An exposed patch of β-sheet poses a problem of mixed chemistry: a binder must cover apolar side chains while replacing the water around neighboring amides and backbone groups. The UPF0235 protein BJL95_14250 from Methylomonas offered such a patch, with an adjoining loop, to an antibody Fv. All complexes here were modeled, and all binding outcomes were predicted rather than measured.

Target sequence: MSFCAWDGDVLVLNVLGTPSAKRDVIGKPKGAQLKISVTATPEDGKATDHMVRFLAREFGVTIKDIQVVFGQYHINKQLRIRMPKRLPPVVEAELAASASR

Starting antibody: VH: EVQLVESGPALVKPTQTLTLTCSFSGFSLSSSDLGASWIRQPPGKALEWLALILYQNGKDYITYSSSLKTRLTISKDTSKSQVVLTMTNMDPVDTATYYCARNAEDRGSGSLTFDLWGRGTLVTVSS VL: QPVLTQPPSASGTPGQRVTISCSGSSSSIGSFGISWYQQVPGTAPKLLIYGNSKRRSGVPDRFSGSKSATSASLAISGLQSEDEADYYCAAFIKGVNIETVFGGGTKLTVL

In silico complex, binder last:
């Protein structure tokens, strides 16, 4: 069961968001989702916009390289990240595990 | 006054390409978190989803039924308030009523739905 | 491709309660929530239930939806003759590509 997979050079990422957290954190997997916390409040998609900025830094891309497929206004999201230059350790581990299966 | 209307040929010969147009009014696919889908229904049979175009956060996302993806293209023309489906290499088994439907993301539940449907257009594929 | 399985038919008499099931995998059922559509013969489908259990505005409260890990149900209480229609469940599945799956449909007859 996987929270991420490659679609060509695009990383597809299923996210369970936690807004209004103390820190921006890429957390642990929960089922088929990766938990991600952000400090921004959930109102008007602010938490999602903040999360996109946070993930752009973590994956070494710009915000234009991250697409919110759905979940702009909800904690359950799918993101598409074009040509990430870096992978967080939890993502790298999951992709390695999926390649072995 | 929010509506979708399908248009296209009623009769297509085998091997031809079908082009269907969905004209919509009362909403926009470029200024809101809405999308459009095509769904078909052969006479007396179940609904079958064909293609989806979603617009969220300034970008489009397009996806197709995996069994039909090599035959399908969906596009939108926001200046004309239209979504277009093409389906290549038509066959008599493709005879169906073709619907366009609006996709909406419900902010409270995070659900995607088909919240508004056109009346459908019957396409017959006959030699 | 994931499958949503519905009984091909159901029936009841006016005033009774009828339940229509929709069975699938946890990924099919748990993606974007299950939605339910009513199709009166000769017409386009209309949305009844979304997010597993939320009624669309204008849908009578005698229609209700519920969900478990691998199954969803549409219940119609106080059955009326106008409820005679085909009913479809649907899910959007979170794969590498998002896909939609409809159930096979259930023809409800009001006796």
């Amino acid at each position: 069961m996987s929270f991420c997979a490659w679609d060509g050079d695009v990383l597809v990422l299923n996210v369970l968001g936690t807004p209004s957290a103390k820190r921006d954190v890429i957390g642990k997997p929960k089922g088929a989702q990766l938990k991600i916390s952000v400090t921004a409040t959930p109102e008007d998609g602010k938490a999602t916009d903040h999360m996109v900025r946070f993930l752009a830094r973590e994956f070494g891309v710009t915000i234009k390289d991250i697409q919110v497929v759905f979940g702009q206004y909800h904690i359950n999201k799918q993101l598409r990240i074009r040509m990430p230059k870096r992978l967080p350790p939890v993502v790298e581990a999951e992709l390695a595990a999926s390649a072995s299966r | 006054e929010v509506q979708l209307v399908e248009s296209g040929p009623a009769l297509v010969k085998p091997t031809q390409t079908l082009t269907l147009t969905c004209s919509f009014s009362g909403f926009s696919l470029s200024s809101s978190d809405l999308g459009a889908s095509w769904i078909r229904q052969p006479p007396g049979k179940a609904l079958e989803w064909l293609a989806l175009i979603l617009y969220q956060n300034g970008k489009d996302y397009i996806t197709y039924s995996s069994s039909l993806k090599t035959r399908l293209t969906i596009s939108k023309d926001t200046s004309k308030s239209q979504v277009v489906l093409t389906m290549t290499n038509m066959d008599p088994v493709d005879t169906a009523t073709y619907y366009c439907a609006r996709n909406a993301e419900d902010r409270g539940s995070g659900s995607l739905t088909f919240d508004l449907w056109g009346r459908g257009t019957l396409v017959t594929v006959s030699s | 491709q994931p499958v949503l399985t519905q009984p091909p038919s159901a029936s009841g008499t006016p005033g009774q309660r009828v339940t229509i099931s929709c069975s699938g995998s946890s990924s099919s059922i748990g993606s974007f929530g299950i939605s339910w559509y009513q199709q009166v013969p000769g017409t386009a489908p209309k949305l009844l239930i979304y997010g597993n259990s939320k009624r669309r505005s204008g849908v009578p409260d005698r229609f209700s939806g519920s969900k478990s890990a691998t199954s969803a149900s549409l219940a119609i209480s106080g059955l009326q003759s106008e409820d005679e229609a085909d009913y479809y469940c649907a899910a959007f599945i979170k794969g590498v590509n998002i896909e939609t799956v409809f159930g096979g449909g259930t023809k409800l007859t009001v006796l």

Numbering runs sequentially along each chain, and residues not labeled heavy-chain or light-chain belong to the target. Each variant was built on, and compared with, the best design so far, called the parent.

One variant combined heavy-chain Q56Y and Y61F. The CDR-H2 glutamine had rested on target F70 and Q72 and hydrogen-bonded to the backbone of G71 and Q72, while the tyrosine had covered V69 and R80. Scoring the pair suggested much poorer binding. No reliable complex emerged. A rigid ring may have been unable to replace the amide's backbone bonds, although the two mutations were not separated.

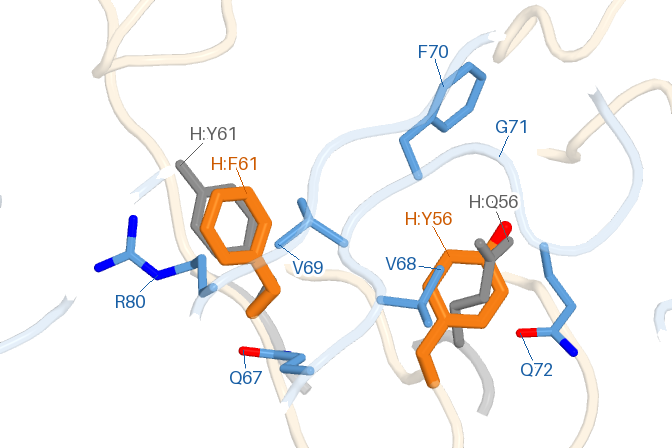
Heavy-chain Q56Y and Y61F near target V69, F70, Q72 and R80, with old side chains in gray, new ones in orange and target residues in blue. These views use one predicted model apiece and draw its polar contacts as dashes; the text counts only contacts that most of the models share.

Heavy-chain S109R was combined with light-chain F32P and K94L. The serine's backbone had bonded to target H74, the phenylalanine had no steady contact, and the lysine had lain against F70. Predicted affinity came out ahead, and this variant became the parent. The leucine kept F70 and added a backbone bond to N14, the arginine's backbone bonded to N76, and the proline grazed N76. Heavy-chain L112 also reached F70. Placing leucine rather than a charged residue beside that ring plausibly helped, but the credit belonged to the set.

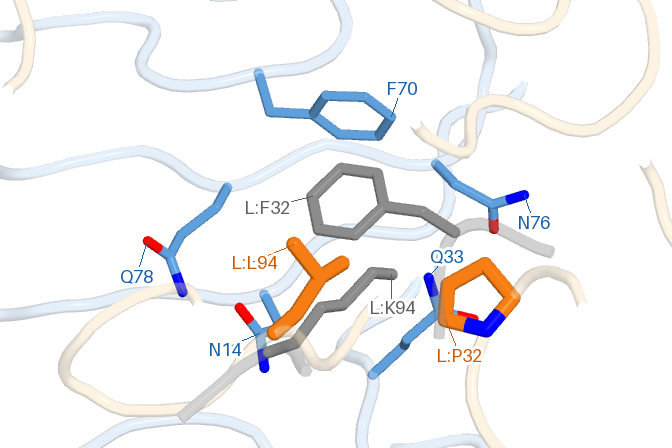
Light-chain K94L and F32P near target N14, F70 and N76.

Heavy-chain L112F and light-chain V96E altered that leucine on target F70 and a valine that touched D7 and bonded through its backbone to R80. The variant was expected to fall far short of the parent. Its binding mode could not be placed with confidence. Crowding at F70 or repulsion between the glutamate and D7 could have been responsible.

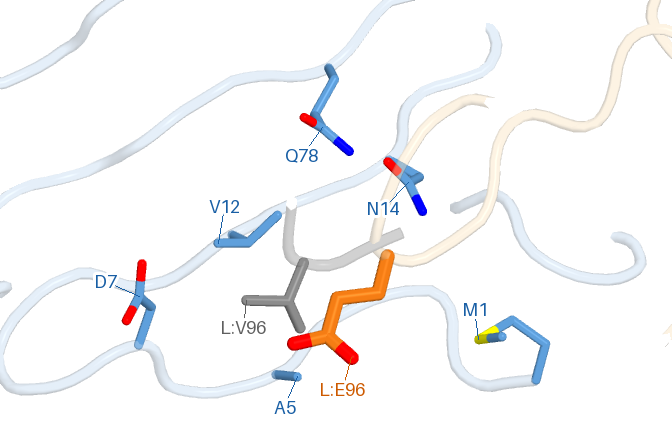
Light-chain V96E near target A5, D7 and V12.

Light-chain G95T and N97L replaced a CDR-L3 glycine, backbone-bonded to target Q78, and an asparagine that brushed D7. In the calculations they appeared to compromise binding severely. Threonine kept the bond, leucine found no steady partner, and CDR-H2 lost contacts with Q67 and Q72. A branched residue may have strained the loop and shifted the whole antibody.

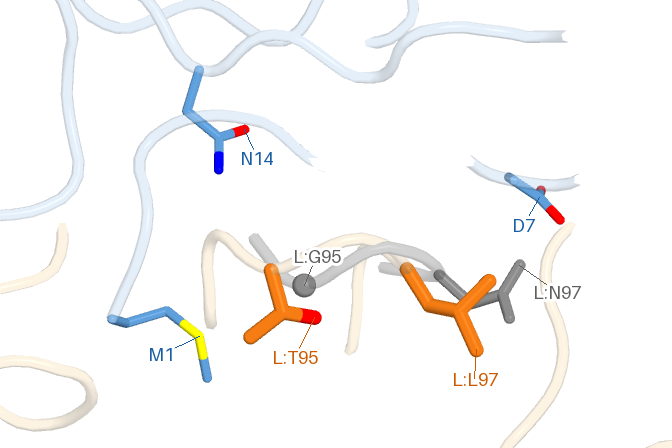
Light-chain G95T and N97L near target M1, D7 and N14.

Heavy-chain Y61V and D106N came with light-chain F92H. The tyrosine had spanned target V69 and R80, the aspartate's backbone had bonded to H74, and the phenylalanine had no persistent contact. Scoring suggested poorer binding. Asparagine preserved the bond and histidine made no steady contact, while valine reached V69 but not R80. The shorter side chain probably covered less of the sheet.

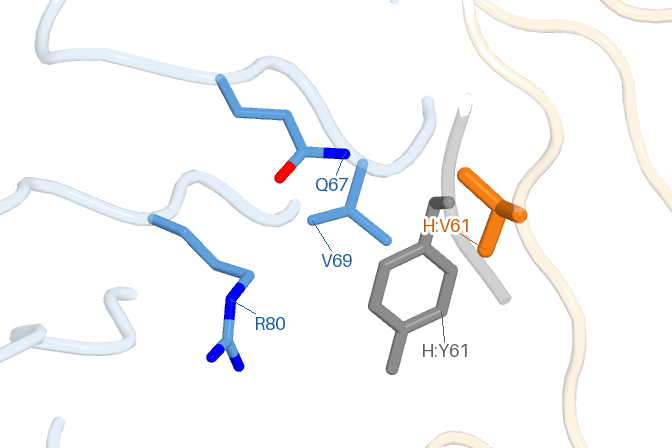
Heavy-chain Y61V near target Q67, V69 and R80.

Heavy-chain S32L changed a serine lying against target Y73, and light-chain F92W enlarged the unengaged phenylalanine. Modeled affinity came out behind the parent's. The leucine only skimmed Y73, tryptophan found no partner, and CDR-H2 lost hydrogen bonds to Q67 and Q72. The added bulk apparently disturbed the fit without supplying new packing.

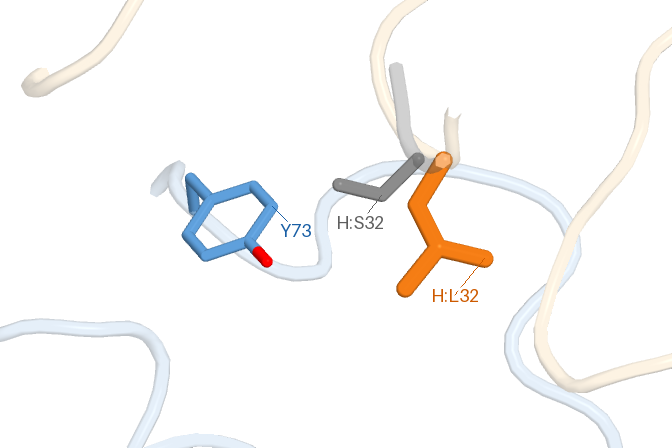
Heavy-chain S32L beside target Y73.

Light-chain I98L and E99H replaced an isoleucine resting on target Q78 and a glutamate without steady contacts. This variant was expected to surpass the parent, and both mutations were carried forward. Leucine spanned V69, F70 and Q78, while histidine remained unengaged. Heavy-chain Q56 regained F70 and a bond to the G71 backbone, though some H74 and Q67 contacts lapsed. Moving the branch one carbon outward may have suited the apolar patch, but removing the charge could also have mattered.

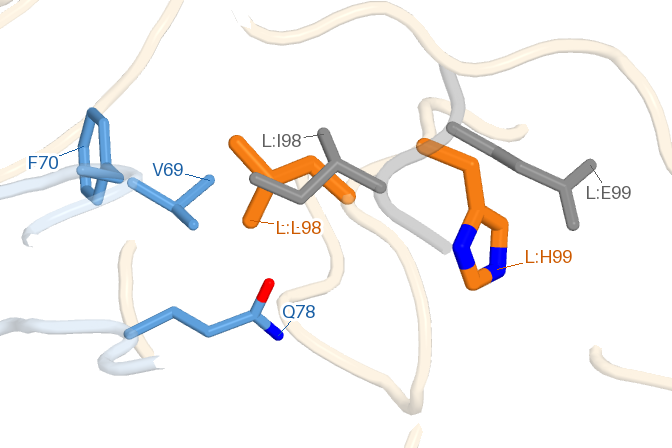
Light-chain I98L and E99H near target V69, F70 and Q78.

Heavy-chain G110A and light-chain G95P removed two glycines, the former lightly touching target F70, H74 and N76, the latter backbone-bonded to N14 and Q78. The pair appeared to damage predicted binding greatly. No convincing complex formed. Proline lacks a backbone NH and, like the earlier threonine, restricts conformations open to glycine, although the alanine may have shared the blame.

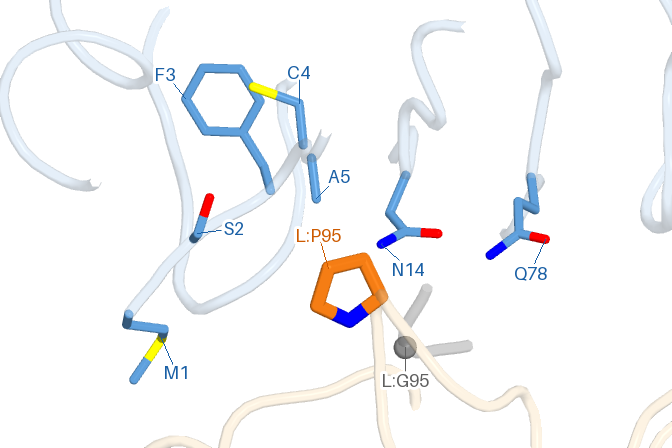
Light-chain G95P near target A5, N14 and Q78.

Heavy-chain D60Y replaced an aspartate that brushed target Q67, while heavy-chain R109S restored the original serine where arginine's backbone had bonded to N76. Scoring suggested better binding, and the variant became the parent. Serine kept the bond, so the arginine side chain seemed dispensable, and tyrosine made no steady contact. The contacts did not explain the gain.

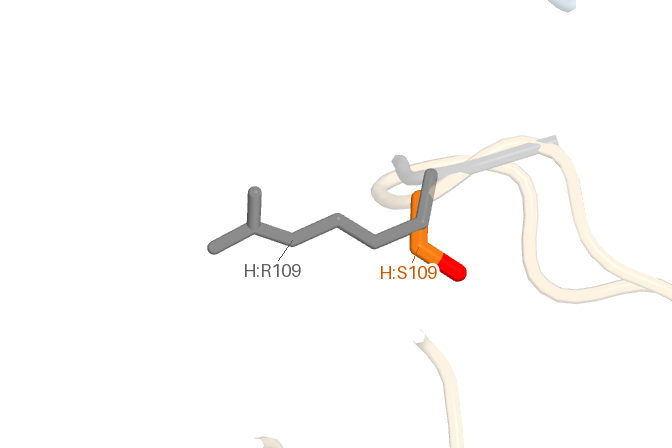
Heavy-chain R109S, with no target residue close enough to be drawn.

Light-chain S31I and V96I changed a CDR-L1 serine hydrogen-bonded to target Q33 and N76, and a valine loosely touching A5, D7, V12, Q78 and R80. Computed affinity came out behind. The isoleucine replacing valine settled on A5, but the other made no steady contact. Losing the hydroxyl's bonds seemed the likelier cost.

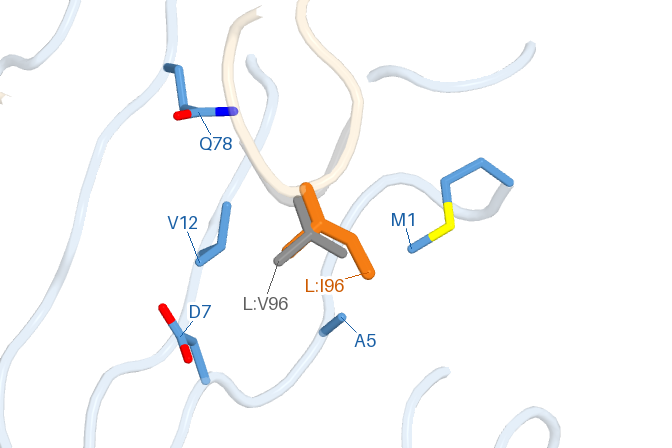
Light-chain V96I near target A5, D7 and V12.

Heavy-chain S32I and Y61V accompanied light-chain L94Y. The serine had grazed target Y73, the tyrosine had covered V69, and the leucine had contacted N14, Q33 and F70 with its backbone bonded to Q78. The variant was expected to fall far below the parent. Isoleucine met Y73 and valine kept V69, but light-chain Y94 lost Q33 and the Q78 bond. Backbone bonds from heavy-chain Q56 and light-chain G95 also disappeared, suggesting that the larger ring might have displaced the loops.

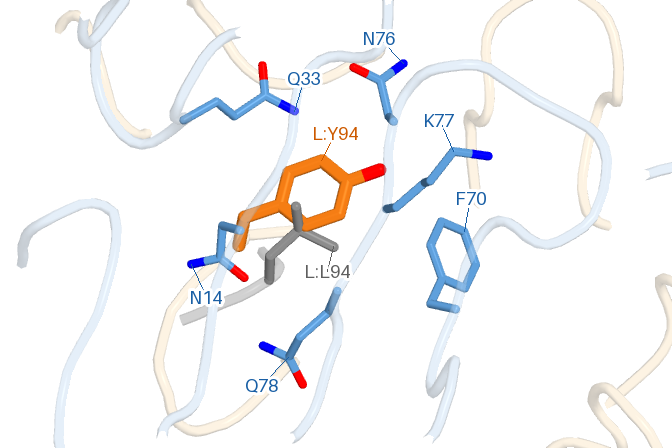
Light-chain L94Y near target N14, Q33, F70 and Q78.

Light-chain V96I was paired with N97R, where the valine had sat loosely near target A5 and the asparagine had skimmed D7, Q78 and R80. The pair appeared neutral in the models and was not kept. Isoleucine contacted A5, and arginine formed a salt bridge with D7 but approached R80. That repulsion, with the loss of the bond from heavy-chain Q56 to G71, may have canceled any benefit.

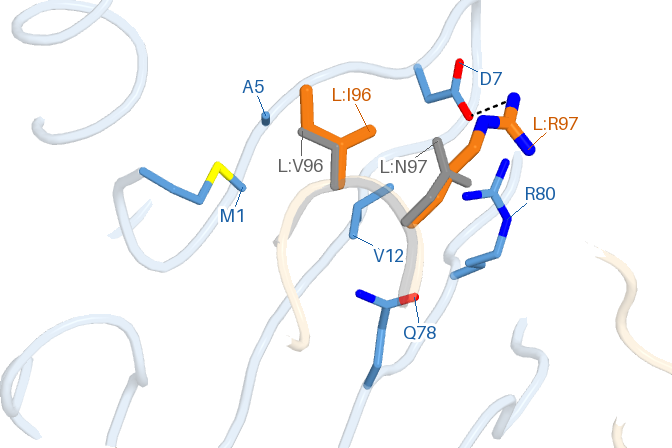
Light-chain V96I and N97R near target A5, D7 and R80.

The same mutation of the loosely held valine, light-chain V96I, was then joined by light-chain S53N, at a CDR-L2 position without steady contacts. Scoring suggested essentially unchanged binding, and the parent stood. Isoleucine reached target M1 and A5, while asparagine remained unengaged. The extra carbon seemed merely tolerated, which pointed further toward light-chain S31I as the earlier liability.

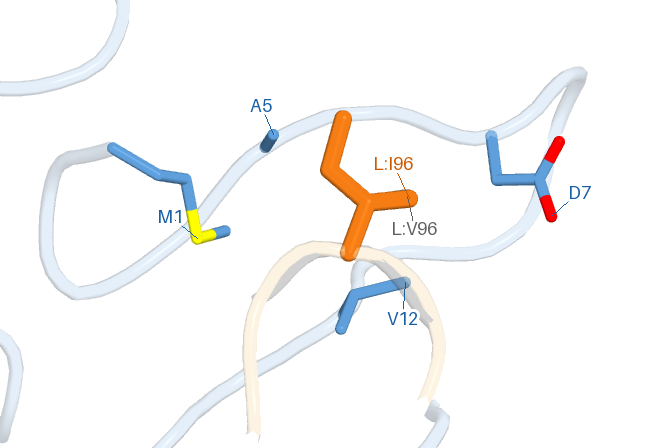
Light-chain V96I near target M1, A5 and V12.

Heavy-chain D33Y replaced an aspartate grazing target Y73, and light-chain V96G removed the valine's light contacts around A5. Predicted affinity came out behind. Tyrosine lay against Y73, but glycine only brushed V12 and Q78. The aromatic contact perhaps failed to repay a barer, more flexible CDR-L3.

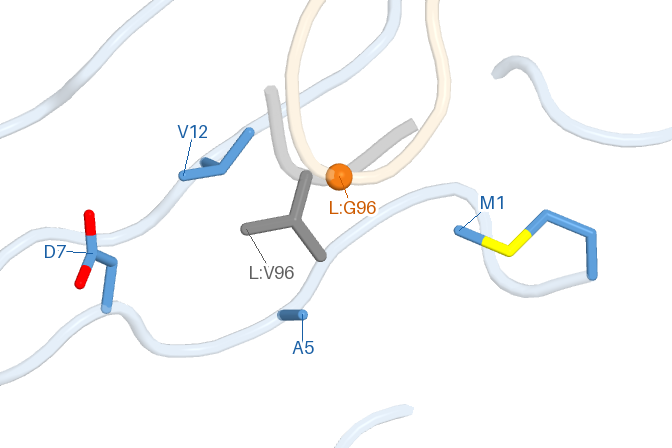
Light-chain V96G near target A5, D7 and V12.

Heavy-chain E105G and light-chain S31L removed a glutamate that touched target F70 and hydrogen-bonded to H74, and the serine bonded to Q33 and N76. The variant was expected to fall short of the parent. Glycine lost steady contact, and leucine met Q33 without hydrogen bonding. Heavy-chain D106 picked up F70 and G71, apparently too little to replace two polar anchors.

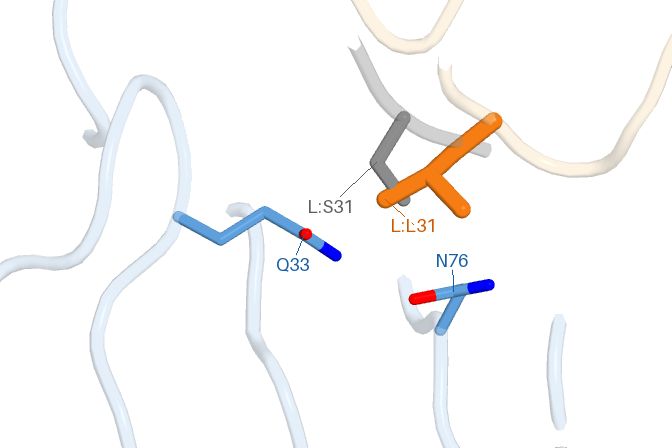
Light-chain S31L beside target Q33 and N76.

Heavy-chain S109G and light-chain S31R changed two serines, one bonded to target N76 through its backbone, the other to both Q33 and N76. They appeared to weaken modeled binding. Glycine only grazed N76, while arginine lay against L16 and Q33, close to the like charge of K30. As with isoleucine and leucine, a larger residue seemed unable to reproduce the light-chain serine's bonds.

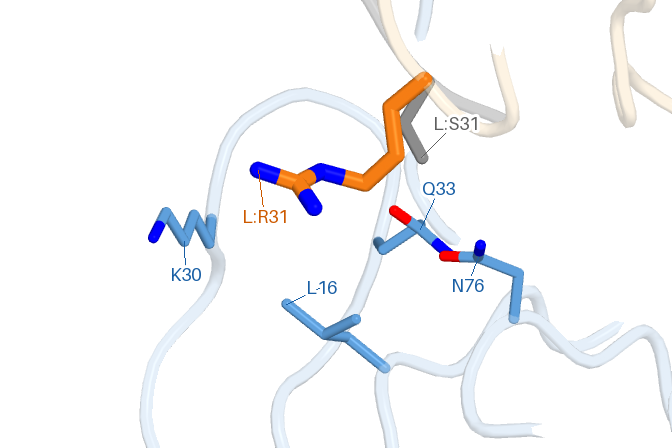
Light-chain S31R near target L16, K30, Q33 and N76.

Heavy-chain S32E and K59Q altered residues in slight contact with target Y73 and Q67, respectively. Scoring suggested about equal binding, and neither was retained. Glutamate still only grazed Y73, while glutamine touched and hydrogen-bonded to Q67. Such a peripheral bond may have done little more than replace one to water.

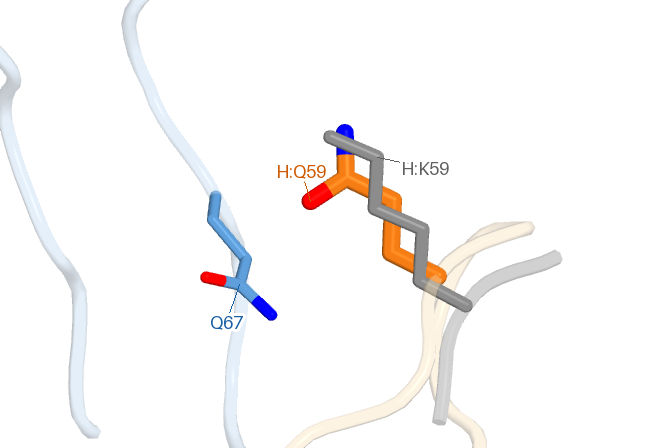
Heavy-chain K59Q beside target Q67.

The best design overall carried heavy-chain D60Y and light-chain F32P, K94L, I98L and E99H. It had a confidently modeled interface and was predicted to bind far better than the starting antibody.

Final antibody: VH: EVQLVESGPALVKPTQTLTLTCSFSGFSLSSSDLGASWIRQPPGKALEWLALILYQNGKYYITYSSSLKTRLTISKDTSKSQVVLTMTNMDPVDTATYYCARNAEDRGSGSLTFDLWGRGTLVTVSS VL: QPVLTQPPSASGTPGQRVTISCSGSSSSIGSPGISWYQQVPGTAPKLLIYGNSKRRSGVPDRFSGSKSATSASLAISGLQSEDEADYYCAAFILGVNLHTVFGGGTKLTVL

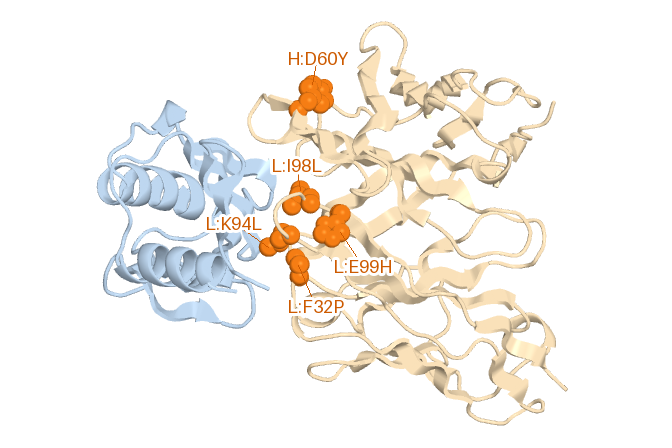
The final complex, with the target in pale blue, the antibody in pale orange and side chains differing from the start as orange spheres.

The predictions favored an apolar center ringed by hydrogen bonds, though mutations were always tested in groups. Target V69 and F70 were best covered by leucines at light-chain 94 and 98 and heavy-chain 112, alongside heavy-chain Y61 and light-chain F92. Around them, heavy-chain Q56 supplied an amide for the G71 and Q72 backbone, heavy-chain E105 a partner for H74, and light-chain S31 a small hydroxyl for Q33 and N76. Backbone bonds fastened light-chain L94 and G95 to the N14 and Q78 region, and heavy-chain S109 and G110 to N76. Valine or isoleucine sufficed at light-chain 96. The models argued against replacing the contact glycines, exchanging polar anchors for bulk, substituting aromatics for the leucines on F70, or bringing like charges near D7, K30 or R80.